Substitutions in an antibody Fv against the Blautia Gp49-like protein

The target is the phage derived protein Gp49-like (DUF891) from Blautia: MKVHSYFSETGRDLIMEYIDSLTEDERIDALSVLECIEKDEFEEIFFKRWEKKIYEVYFRKHNRIFYVTVDKENIYLLHACRKQKNQTEKRIKIL

The starting Fv, with its heavy (HC) and light (LC) chains each numbered sequentially: VH: EVQLVQSGAEVKKPGASVKVSCKASGYTSTLKYAYWVRQAPGQGLEWIGEIFTGDDPPNFNEKFKSRATLTVDTSTSTAYLELSSLRSEDTAVYYCARYSAGTYWGQGTLVTVSS VL: DIQMTQSPSSLSASVGDRVTITCKASQNIYYNLAWFQQKPGKAPKGLIYSADDLDSGVPSRFSGSGSGTDFTLTISSLQPEDFATYYCQQQYDDPWTFGQGTKVEIK

In silico complex, binder last:
Amino acid sequence: MKVHSYFSETGRDLIMEYIDSLTEDERIDALSVLECIEKDEFEEIFFKRWEKKIYEVYFRKHNRIFYVTVDKENIYLLHACRKQKNQTEKRIKIL
Amino acid sequence: EVQLVQSGAEVKKPGASVKVSCKASGYTSTLKYAYWVRQAPGQGLEWIGEIFTGDDPPNFNEKFKSRATLTVDTSTSTAYLELSSLRSEDTAVYYCARYSAGTYWGQGTLVTVSS
Amino acid sequence: DIQMTQSPSSLSASVGDRVTITCKASQNIYYNLAWFQQKPGKAPKGLIYSADDLDSGVPSRFSGSGSGTDFTLTISSLQPEDFATYYCQQQYDDPWTFGQGTKVEIK
Repeated sequence: MKVHSYFSETGRDLIMEYIDSLTEDERIDALSVLECIEKDEFEEIFFKRWEKKIYEVYFRKHNRIFYVTVDKENIYLLHACRKQKNQTEKRIKIL
Repeated sequence: EVQLVQSGAEVKKPGASVKVSCKASGYTSTLKYAYWVRQAPGQGLEWIGEIFTGDDPPNFNEKFKSRATLTVDTSTSTAYLELSSLRSEDTAVYYCARYSAGTYWGQGTLVTVSS
Repeated sequence: DIQMTQSPSSLSASVGDRVTITCKASQNIYYNLAWFQQKPGKAPKGLIYSADDLDSGVPSRFSGSGSGTDFTLTISSLQPEDFATYYCQQQYDDPWTFGQGTKVEIK
């Protein structure tokens, strides 16, 4: 899989900004999950599927997630956040 | 290939505790997420609880929350279920399972509770 | 708790038959459904995850479909080794409940 980040209009990598704001242990977990995806090691990750192409991919504890969309050989990172119960449908609509 | 190998069968008296182990092995030997299921003789499958590797607290089916403990030893890639205050209706085969892209199951551990 | 209801509870079929088993969730679980096969005295075996994705090493005669509350497992051409009990499990919200099972027997 090729992993594509999400950039602001000014070219800032919004996913990496979030990852850089985490503790060192959380950052290592986040980067490890992205590496697993890039290597097609999906048995190493936990995810839930919301629509045909929209997934939540967990990276730290069961509540730190990437929202992604999948297109054959590509995964596009849409958002990274702490998951809050009851917010999933709202989050999906914003994305 | 991921394999989940569980500890052997146990025979317990009512009121005792049991601790079942589940070791992950293979090329992806690091245990990230595990859950536990039991099956009483001739019955269906019942989810007990789950645990993630790291600092996350485990989540339980409310039915077991007061008596069940889930732990993970990441250095050995081994998950543990401990169930206390055993009753005869706790007699079942206990399974560990790992979910990711598919589900891998341990071979099961028969726990028999009899006086 | 999310209740999972399978239909039928049992069925008889011949080798070569097309078999369908349905699973209904008591609330929307989106695509978060798995199917398992279990033979007597054995651990369950994963067949389908995320409603329609095959577990590794599962024969292509197995397929899953559906979303939301209604899901189907299909065996396109039943083989002798497919006589077993089949379970669905929702993997959306705790506890991850199972259907009651569907026993597939030889006719």

All structures and binding outcomes here come from a prediction model, and none has been measured.

Round 1. HC Tyr99→Arg + LC Tyr31→Trp makes predicted binding much weaker than in the starting design, which is the first template. HC Tyr99, in CDR-H3, rests on target Phe46 and hydrogen-bonds to the backbone of target Phe47. LC Tyr31, in CDR-L1, lies along target Arg49, Trp50, Glu51 and Lys52. Arginine puts a charge against an aromatic surface and tryptophan needs extra room, so either could be responsible. The model cannot place this variant reliably.

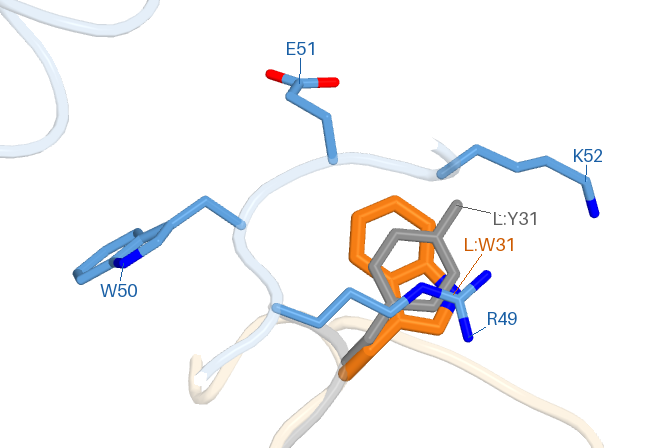
LC Tyr31→Trp beside target Arg49, Trp50, Glu51 and Lys52, with the old side chain in gray, the new one in orange and target residues in blue. Only one of the repeated predictions is pictured each time, with dashes for its possible hydrogen bonds; the text follows the consensus of the predictions, so the two can differ.

Round 2. With HC Thr28→Asn + HC Ser100→Arg, the Fv underperforms the template in silico. HC Thr28, in CDR-H1, touches target Glu44, while HC Ser100, in CDR-H3, sits against target Glu43 and hydrogen-bonds to its backbone. An arginine near glutamates looks attractive, but it is far longer than serine and may not fit. The variant's pose is uncertain, and this round cannot separate the two substitutions.

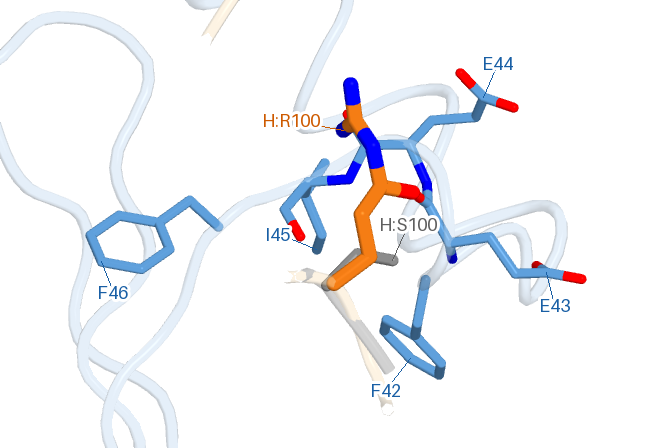
HC Ser100→Arg with target residues Phe42 through Phe46.

Round 3. HC Ala101→Phe + LC Asn32→Asp brings a large predicted loss. HC Ala101, in CDR-H3, nestles against target Phe42 and Phe47, where a third ring could be too crowded. LC Asn32, in CDR-L1, hydrogen-bonds to the backbone of target Arg49. Aspartate keeps the shape of asparagine but gives up its hydrogen-bond donor and adds a charge. No dependable complex emerges to show which change matters more.

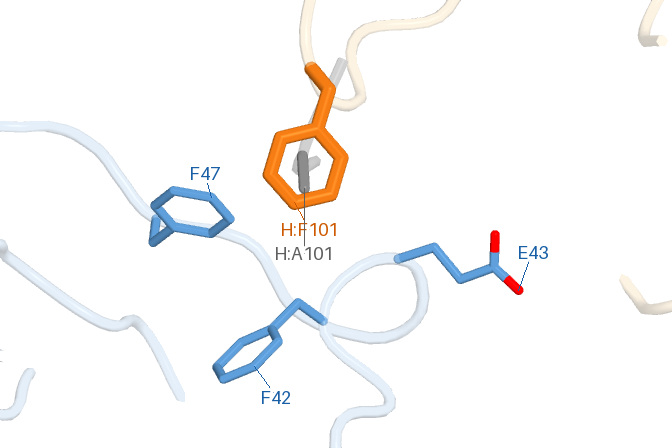
HC Ala101→Phe next to target Phe42, Glu43 and Phe47.

Round 4. HC Thr53→Val leaves the Fv less likely to bind, by the model. This CDR-H2 threonine has no consistent contact with the target, and valine simply replaces its hydroxyl with a methyl group. The variant lacks a trustworthy pose, and the contacts do not explain the loss.

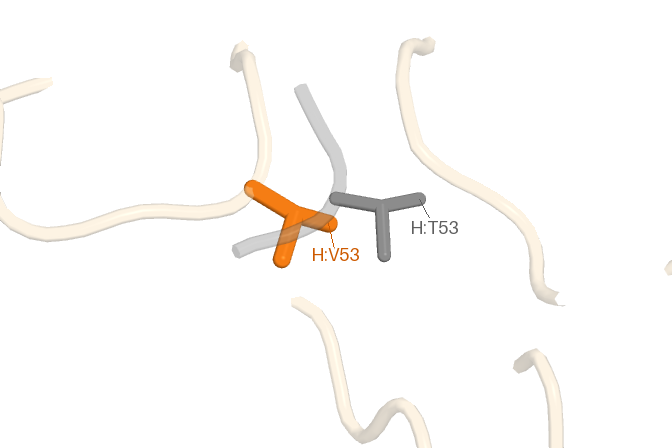
HC Thr53→Val, with no target residue near enough to be drawn.

Round 5. For HC Asp56→Ser + LC Asp53→Leu, predicted binding is essentially unchanged, and the template is kept. HC Asp56, in CDR-H2, leans on target Lys61 and hydrogen-bonds to both the backbone and side chain of target His62. Serine keeps only the side-chain bond. In CDR-L2, LC residue 53 just grazes target Arg49 and Tyr55, whether it is aspartate or leucine. Neither negative charge appears essential in this template.

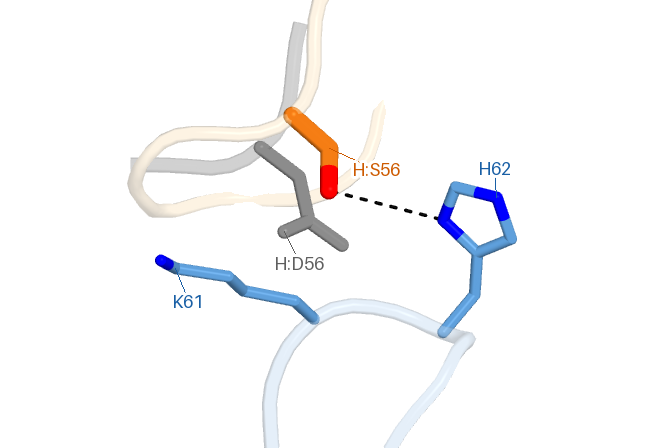
HC Asp56→Ser near target Lys61 and His62.

Round 6. HC Ser100→Arg, now on its own, gives weaker predicted binding. The serine's close fit and backbone hydrogen bond at target Glu43 give way to an uncertain pose. Arginine is therefore enough to cause a loss like that of round 2, which leaves the effect of HC Thr28→Asn unknown. Space here probably matters more than charge complementarity.

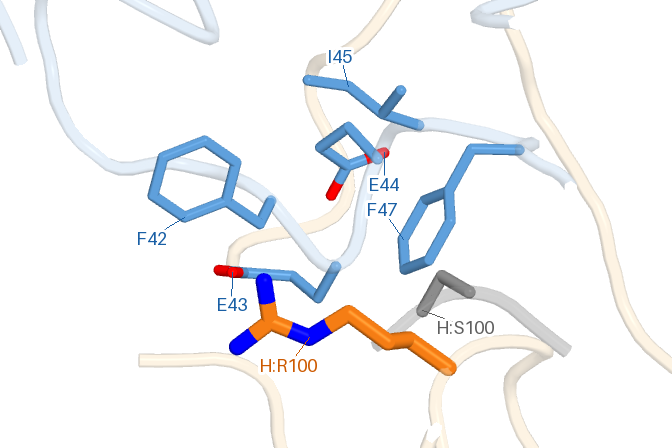
HC Ser100→Arg among target Phe42, Glu43, Glu44, Ile45 and Phe47.

Round 7. HC Asp56→Arg + LC Asn32→Leu underperforms by a wide margin in silico. The first substitution reverses a charge beside target Lys61 and His62, which could be repulsive in a way that serine is not. The second removes the polar amide from a residue that hydrogen-bonds to the backbone of target Arg49. Both explanations are plausible, but the model finds no settled arrangement in which to check them.

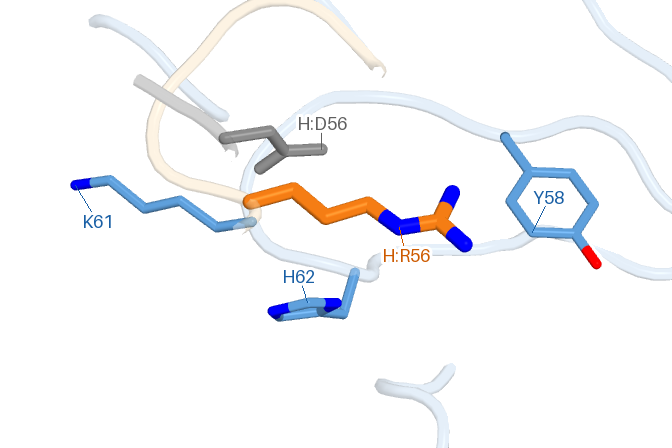
HC Asp56→Arg alongside target Tyr58, Lys61 and His62.

Round 8. HC Ser100→Gly + LC Tyr92→Phe yields a predicted gain and becomes the template. Glycine gives up the hydrogen bond to target Glu43 and only brushes target Phe42, Glu43, Ile45 and Phe47. In CDR-L3, LC Phe92 keeps the tyrosine's packing on target Trp50 and its main-chain hydrogen bond to target Lys48, so the hydroxyl seems dispensable. LC Asn32 also gains contact with target Lys48. A slimmer CDR-H3 may let the Fv seat better, though neither substitution can be credited alone.

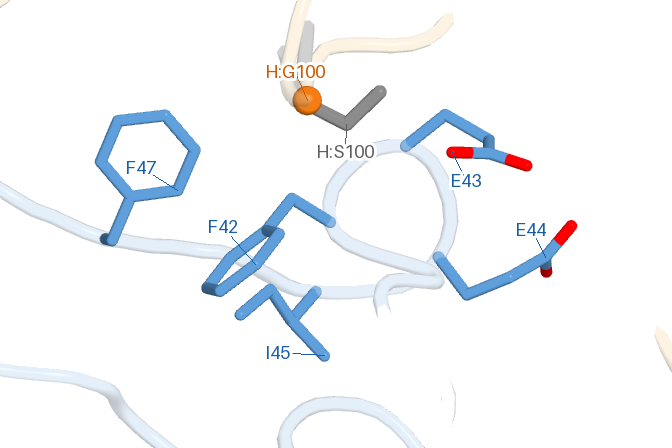
HC Ser100→Gly facing target Phe42, Glu43, Glu44, Ile45 and Phe47.

Round 9. HC Tyr33→Arg performs about as well as the template in silico and is not adopted. In CDR-H1, the arginine lies against target Phe46 as the tyrosine does, plausibly because its long chain and flat tip can also cover a ring. Elsewhere, HC Phe52 loses contact with target Phe46, and HC Arg98 and HC Tyr99 lose their bonds to the target backbone. The contacts do not reveal why these losses cost so little.

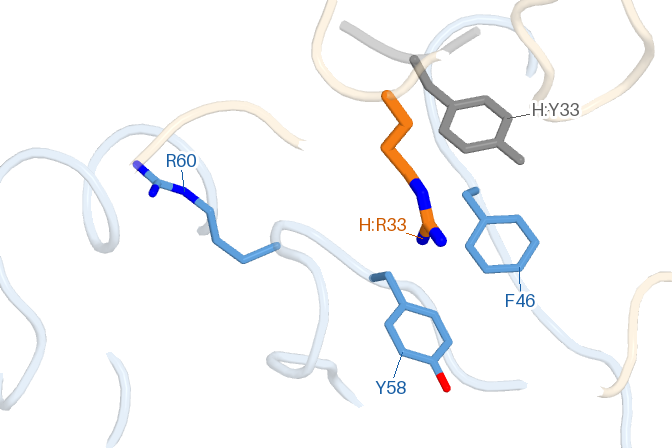
HC Tyr33→Arg with target Phe46, Tyr58 and Arg60.

Round 10. Predicted binding is stronger with HC Phe52→Tyr + HC Tyr104→Ile, and both are carried forward. In CDR-H2, HC Phe52 touches target Phe46 and Lys61. Tyrosine keeps Phe46, hydrogen-bonds to target Asp29 and packs against target Asp29, Tyr58 and Arg60. Nearby, HC Asp56 trades its packing on target Lys61 for a hydrogen bond to target Tyr58. HC residue 104, in CDR-H3, makes no lasting contact in either form. The tyrosine, whose ring and hydroxyl suit this mixed aromatic and polar patch, is the likelier contributor, although it is not tested alone.

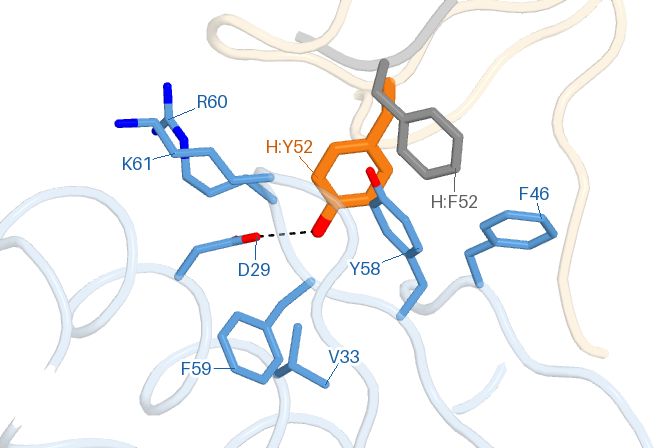
HC Phe52→Tyr amid target Asp29, Phe46, Tyr58, Arg60 and Lys61.

Round 11. HC Asp55→Glu + HC Asp56→Pro makes the Fv far less likely to bind, by the model. HC Asp55, in CDR-H2, forms a salt bridge with target Lys61, whereas the longer glutamate merely rests against it. Proline loses the hydrogen bonds from HC Asp56 to target Tyr58 and the Lys61 backbone, along with packing on target Arg60. HC Tyr52 stops packing on target Asp29, and even LC Tyr31 loses a main-chain bond to target Arg49. A reshaped loop may be shifting the whole Fv.

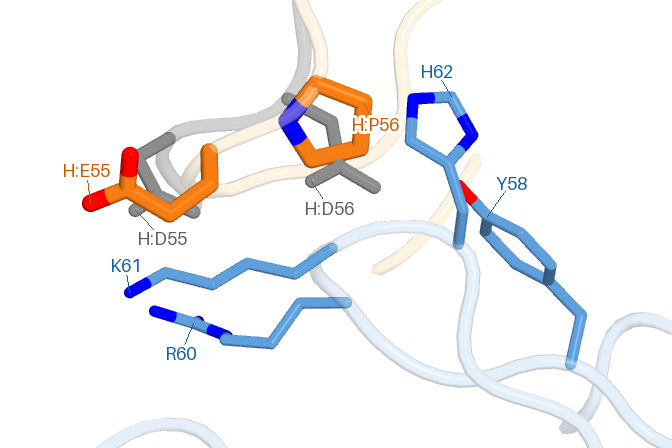
HC Asp55→Glu + HC Asp56→Pro by target Tyr58, Arg60, Lys61 and His62.

Round 12. A large predicted loss follows HC Gly100→Lys + LC Tyr49→Lys. HC Lys100 does reach target Phe47, packing on it and bonding to its backbone. However, the framework residue LC Tyr49 normally covers that same ring, and its lysine replacement makes no stable contact. HC Tyr52 also slips off target Asp29 and Tyr58, and HC Asp56 loses its bond to Tyr58. Crowding at HC position 100, the missing aromatic partner, or both could account for the result.

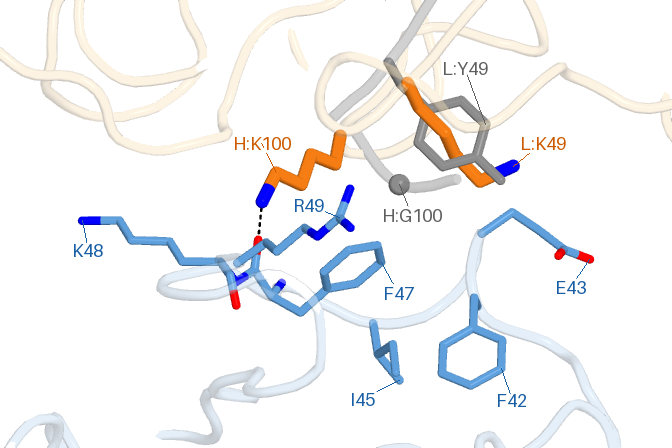
HC Gly100→Lys + LC Tyr49→Lys around target Phe42, Glu43, Phe47 and Arg49.

Round 13. HC Arg98→Asn + LC Tyr31→Gln leaves predicted binding much weaker. HC Arg98, in CDR-H3, lies on target Glu43 and forms a salt bridge with target Glu44, which a short, neutral asparagine cannot reproduce. LC Tyr31 spans target Arg49 to Lys52 and makes a main-chain hydrogen bond with Arg49, and glutamine has no ring to cover that stretch. With both changed, the model cannot position the Fv with any certainty.

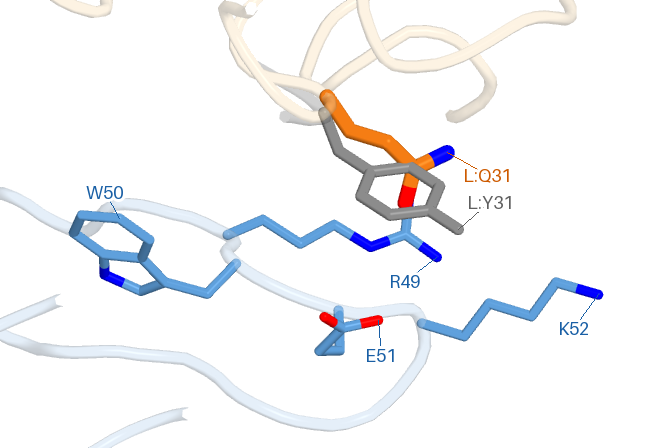
LC Tyr31→Gln, laid onto the template's pose, with target Arg49, Trp50, Glu51 and Lys52.

Round 14. The variant LC Tyr30→Thr + LC Asn32→Leu badly underperforms in silico. In CDR-L1, LC Tyr30 packs against target Trp50 and hydrogen-bonds to target Glu89, and threonine is probably too short to do both. Leucine again removes the amide of LC Asn32, which sits against target Lys48 and bonds to the Arg49 backbone. No reliable pose results. Every replacement of LC Asn32 so far accompanies a large loss, but always alongside another substitution.

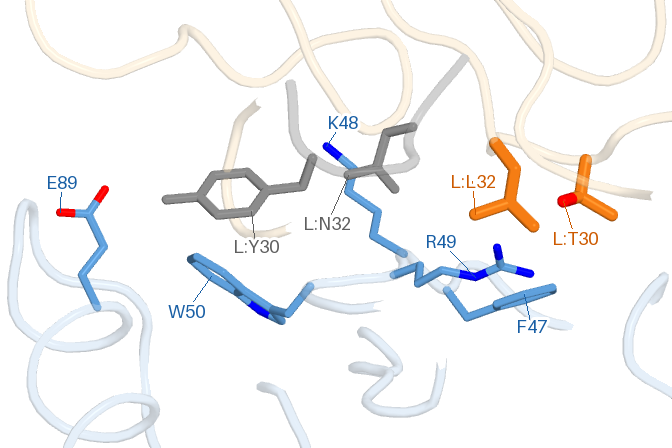
LC Tyr30→Thr + LC Asn32→Leu near target Lys48, Arg49, Trp50 and Glu89.

Round 15. HC Thr53→Val outperforms the template in silico and replaces it. The threonine has no consistent target contact, and valine only skims target Arg60. The larger change is in its neighbors: HC Asp55 takes over the hydrogen bonds to target Tyr58 and the Lys61 backbone from HC Asp56, which also leaves target Arg60. Valine thus seems to act by adjusting CDR-H2. The same substitution is a predicted loss in round 4, so its value depends on the intervening changes, perhaps the adjacent HC Tyr52.

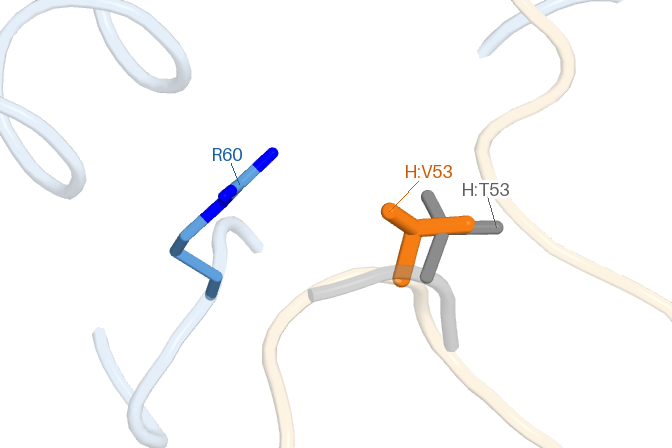
HC Thr53→Val close to target Arg60.

Round 16. With LC Tyr31→Gln alone, the Fv is much less likely to bind, by the model. Glutamine touches and hydrogen-bonds to target Arg49, but the tyrosine's main-chain bond to that residue disappears, as does its packing on target Trp50, Glu51 and Lys52. One polar contact apparently cannot replace this broad coverage. The substitution could suffice to explain round 13, so the importance of HC Arg98 remains unresolved.

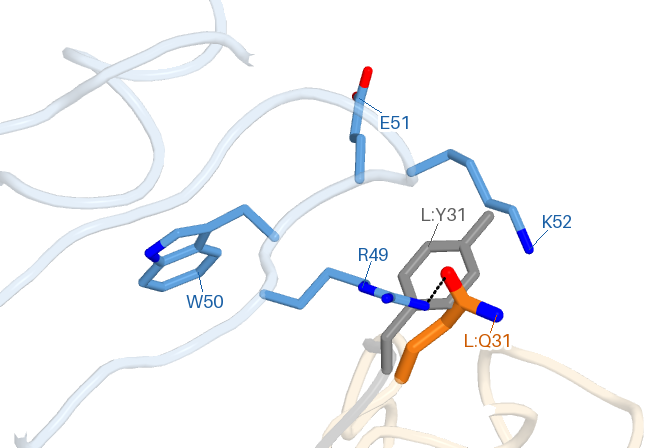
LC Tyr31→Gln against target Arg49, Trp50, Glu51 and Lys52.

Round 17. HC Lys32→Met + HC Ala101→Val produces a steep predicted loss. HC Lys32, in CDR-H1, engages a target helix through a salt bridge to Asp29, a hydrogen bond to Ser32 and packing on Val33. Uncharged methionine keeps none of these. HC Val101 touches target Phe42 and Glu43 but loses the alanine's main-chain bond to Phe42 and its contact with target Phe47, suggesting a tight space. HC Tyr52 also lets go of target Asp29 and Phe46. New contacts from HC Ser29 and HC Asp56 do not compensate.

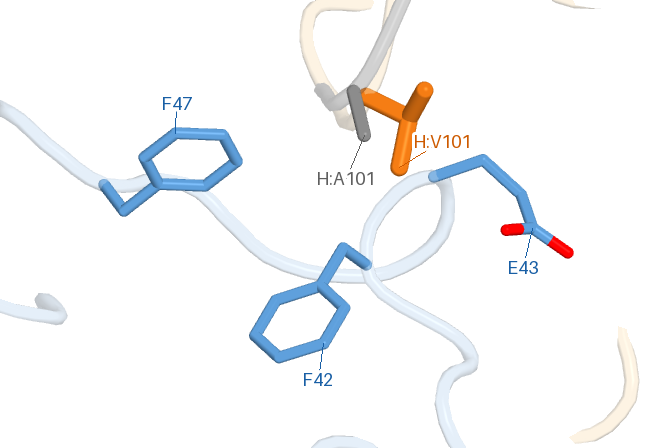
HC Ala101→Val beside target Phe42, Glu43 and Phe47.

Round 18. Predicted binding is far weaker after HC Gly54→Val. This CDR-H2 glycine only lightly touches target Arg60 and Lys61, and valine makes no persistent contact. HC Asp55 exchanges its hydrogen bonds to target Tyr58 and Lys61 for a salt bridge with target Arg60, HC Asp56 picks up the Lys61 backbone, and HC Lys32 comes away from target Val33. Glycine probably permits a loop shape that branched valine cannot adopt.

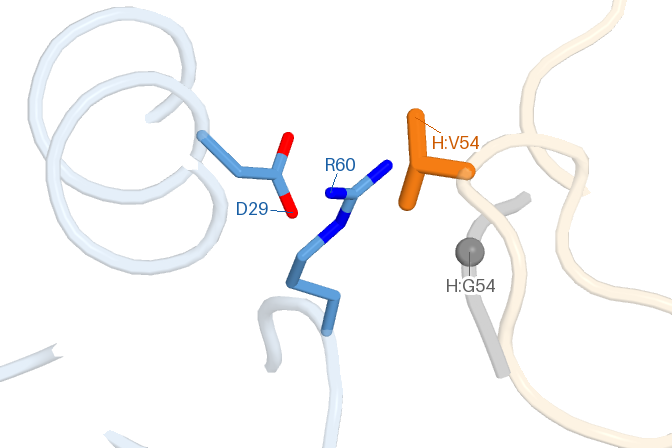
HC Gly54→Val with target Asp29 and Arg60.

The best design overall is the template from round 15, carrying HC Phe52→Tyr + HC Thr53→Val + HC Ser100→Gly + HC Tyr104→Ile + LC Tyr92→Phe. Its predicted binding is far stronger than that of the starting Fv, and its interface is modelled with confidence.

Its sequence is: VH: EVQLVQSGAEVKKPGASVKVSCKASGYTSTLKYAYWVRQAPGQGLEWIGEIYVGDDPPNFNEKFKSRATLTVDTSTSTAYLELSSLRSEDTAVYYCARYGAGTIWGQGTLVTVSS VL: DIQMTQSPSSLSASVGDRVTITCKASQNIYYNLAWFQQKPGKAPKGLIYSADDLDSGVPSRFSGSGSGTDFTLTISSLQPEDFATYYCQQQFDDPWTFGQGTKVEIK

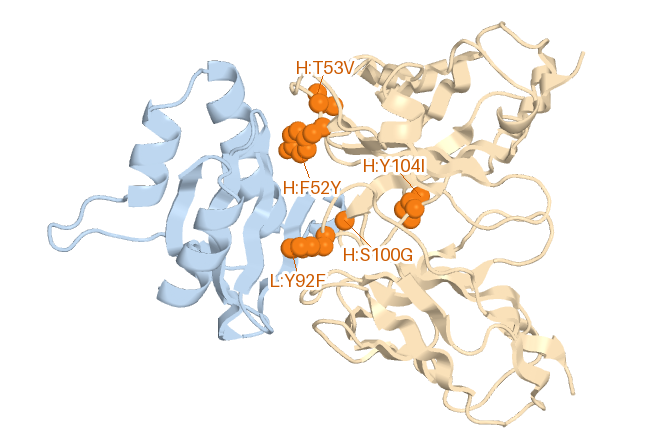
The whole final complex, with the target in pale blue, the Fv in pale orange and the side chains that differ from the start as orange spheres.

Against this target, the predictions favor aromatic coverage of the strand from Phe46 to Trp50. HC Tyr33, HC Tyr52, HC Tyr99 and LC Trp96 meet target Phe46, while HC Tyr99 and LC Tyr49 meet target Phe47. LC Tyr30, LC Tyr31 and LC Phe92 surround target Trp50. The clearest single requirement is LC Tyr31, whereas HC position 33 also tolerates arginine.

Around this core, the favored design has well-placed polar groups. HC Lys32 and HC Tyr52 engage target Asp29, HC Asp55 bonds to target Tyr58 and the Lys61 backbone, and HC Arg98 bonds to the backbone of target Glu43. On the light chain, LC Asn32 holds the backbone of target Arg49, and LC Asp52 and LC Asp53 pair with its charge. Much of this rests on modelled contacts and paired substitutions.

The predictions also favor small residues where the loops approach the target: glycine at HC 54 and HC 100, and alanine at HC 101. Valine at HC 53 helps only in the later template, which contains HC Tyr52. They argue against adding bulk at those small positions, putting arginine or proline at HC 56, and trading broad aromatic packing for an isolated hydrogen bond or charge.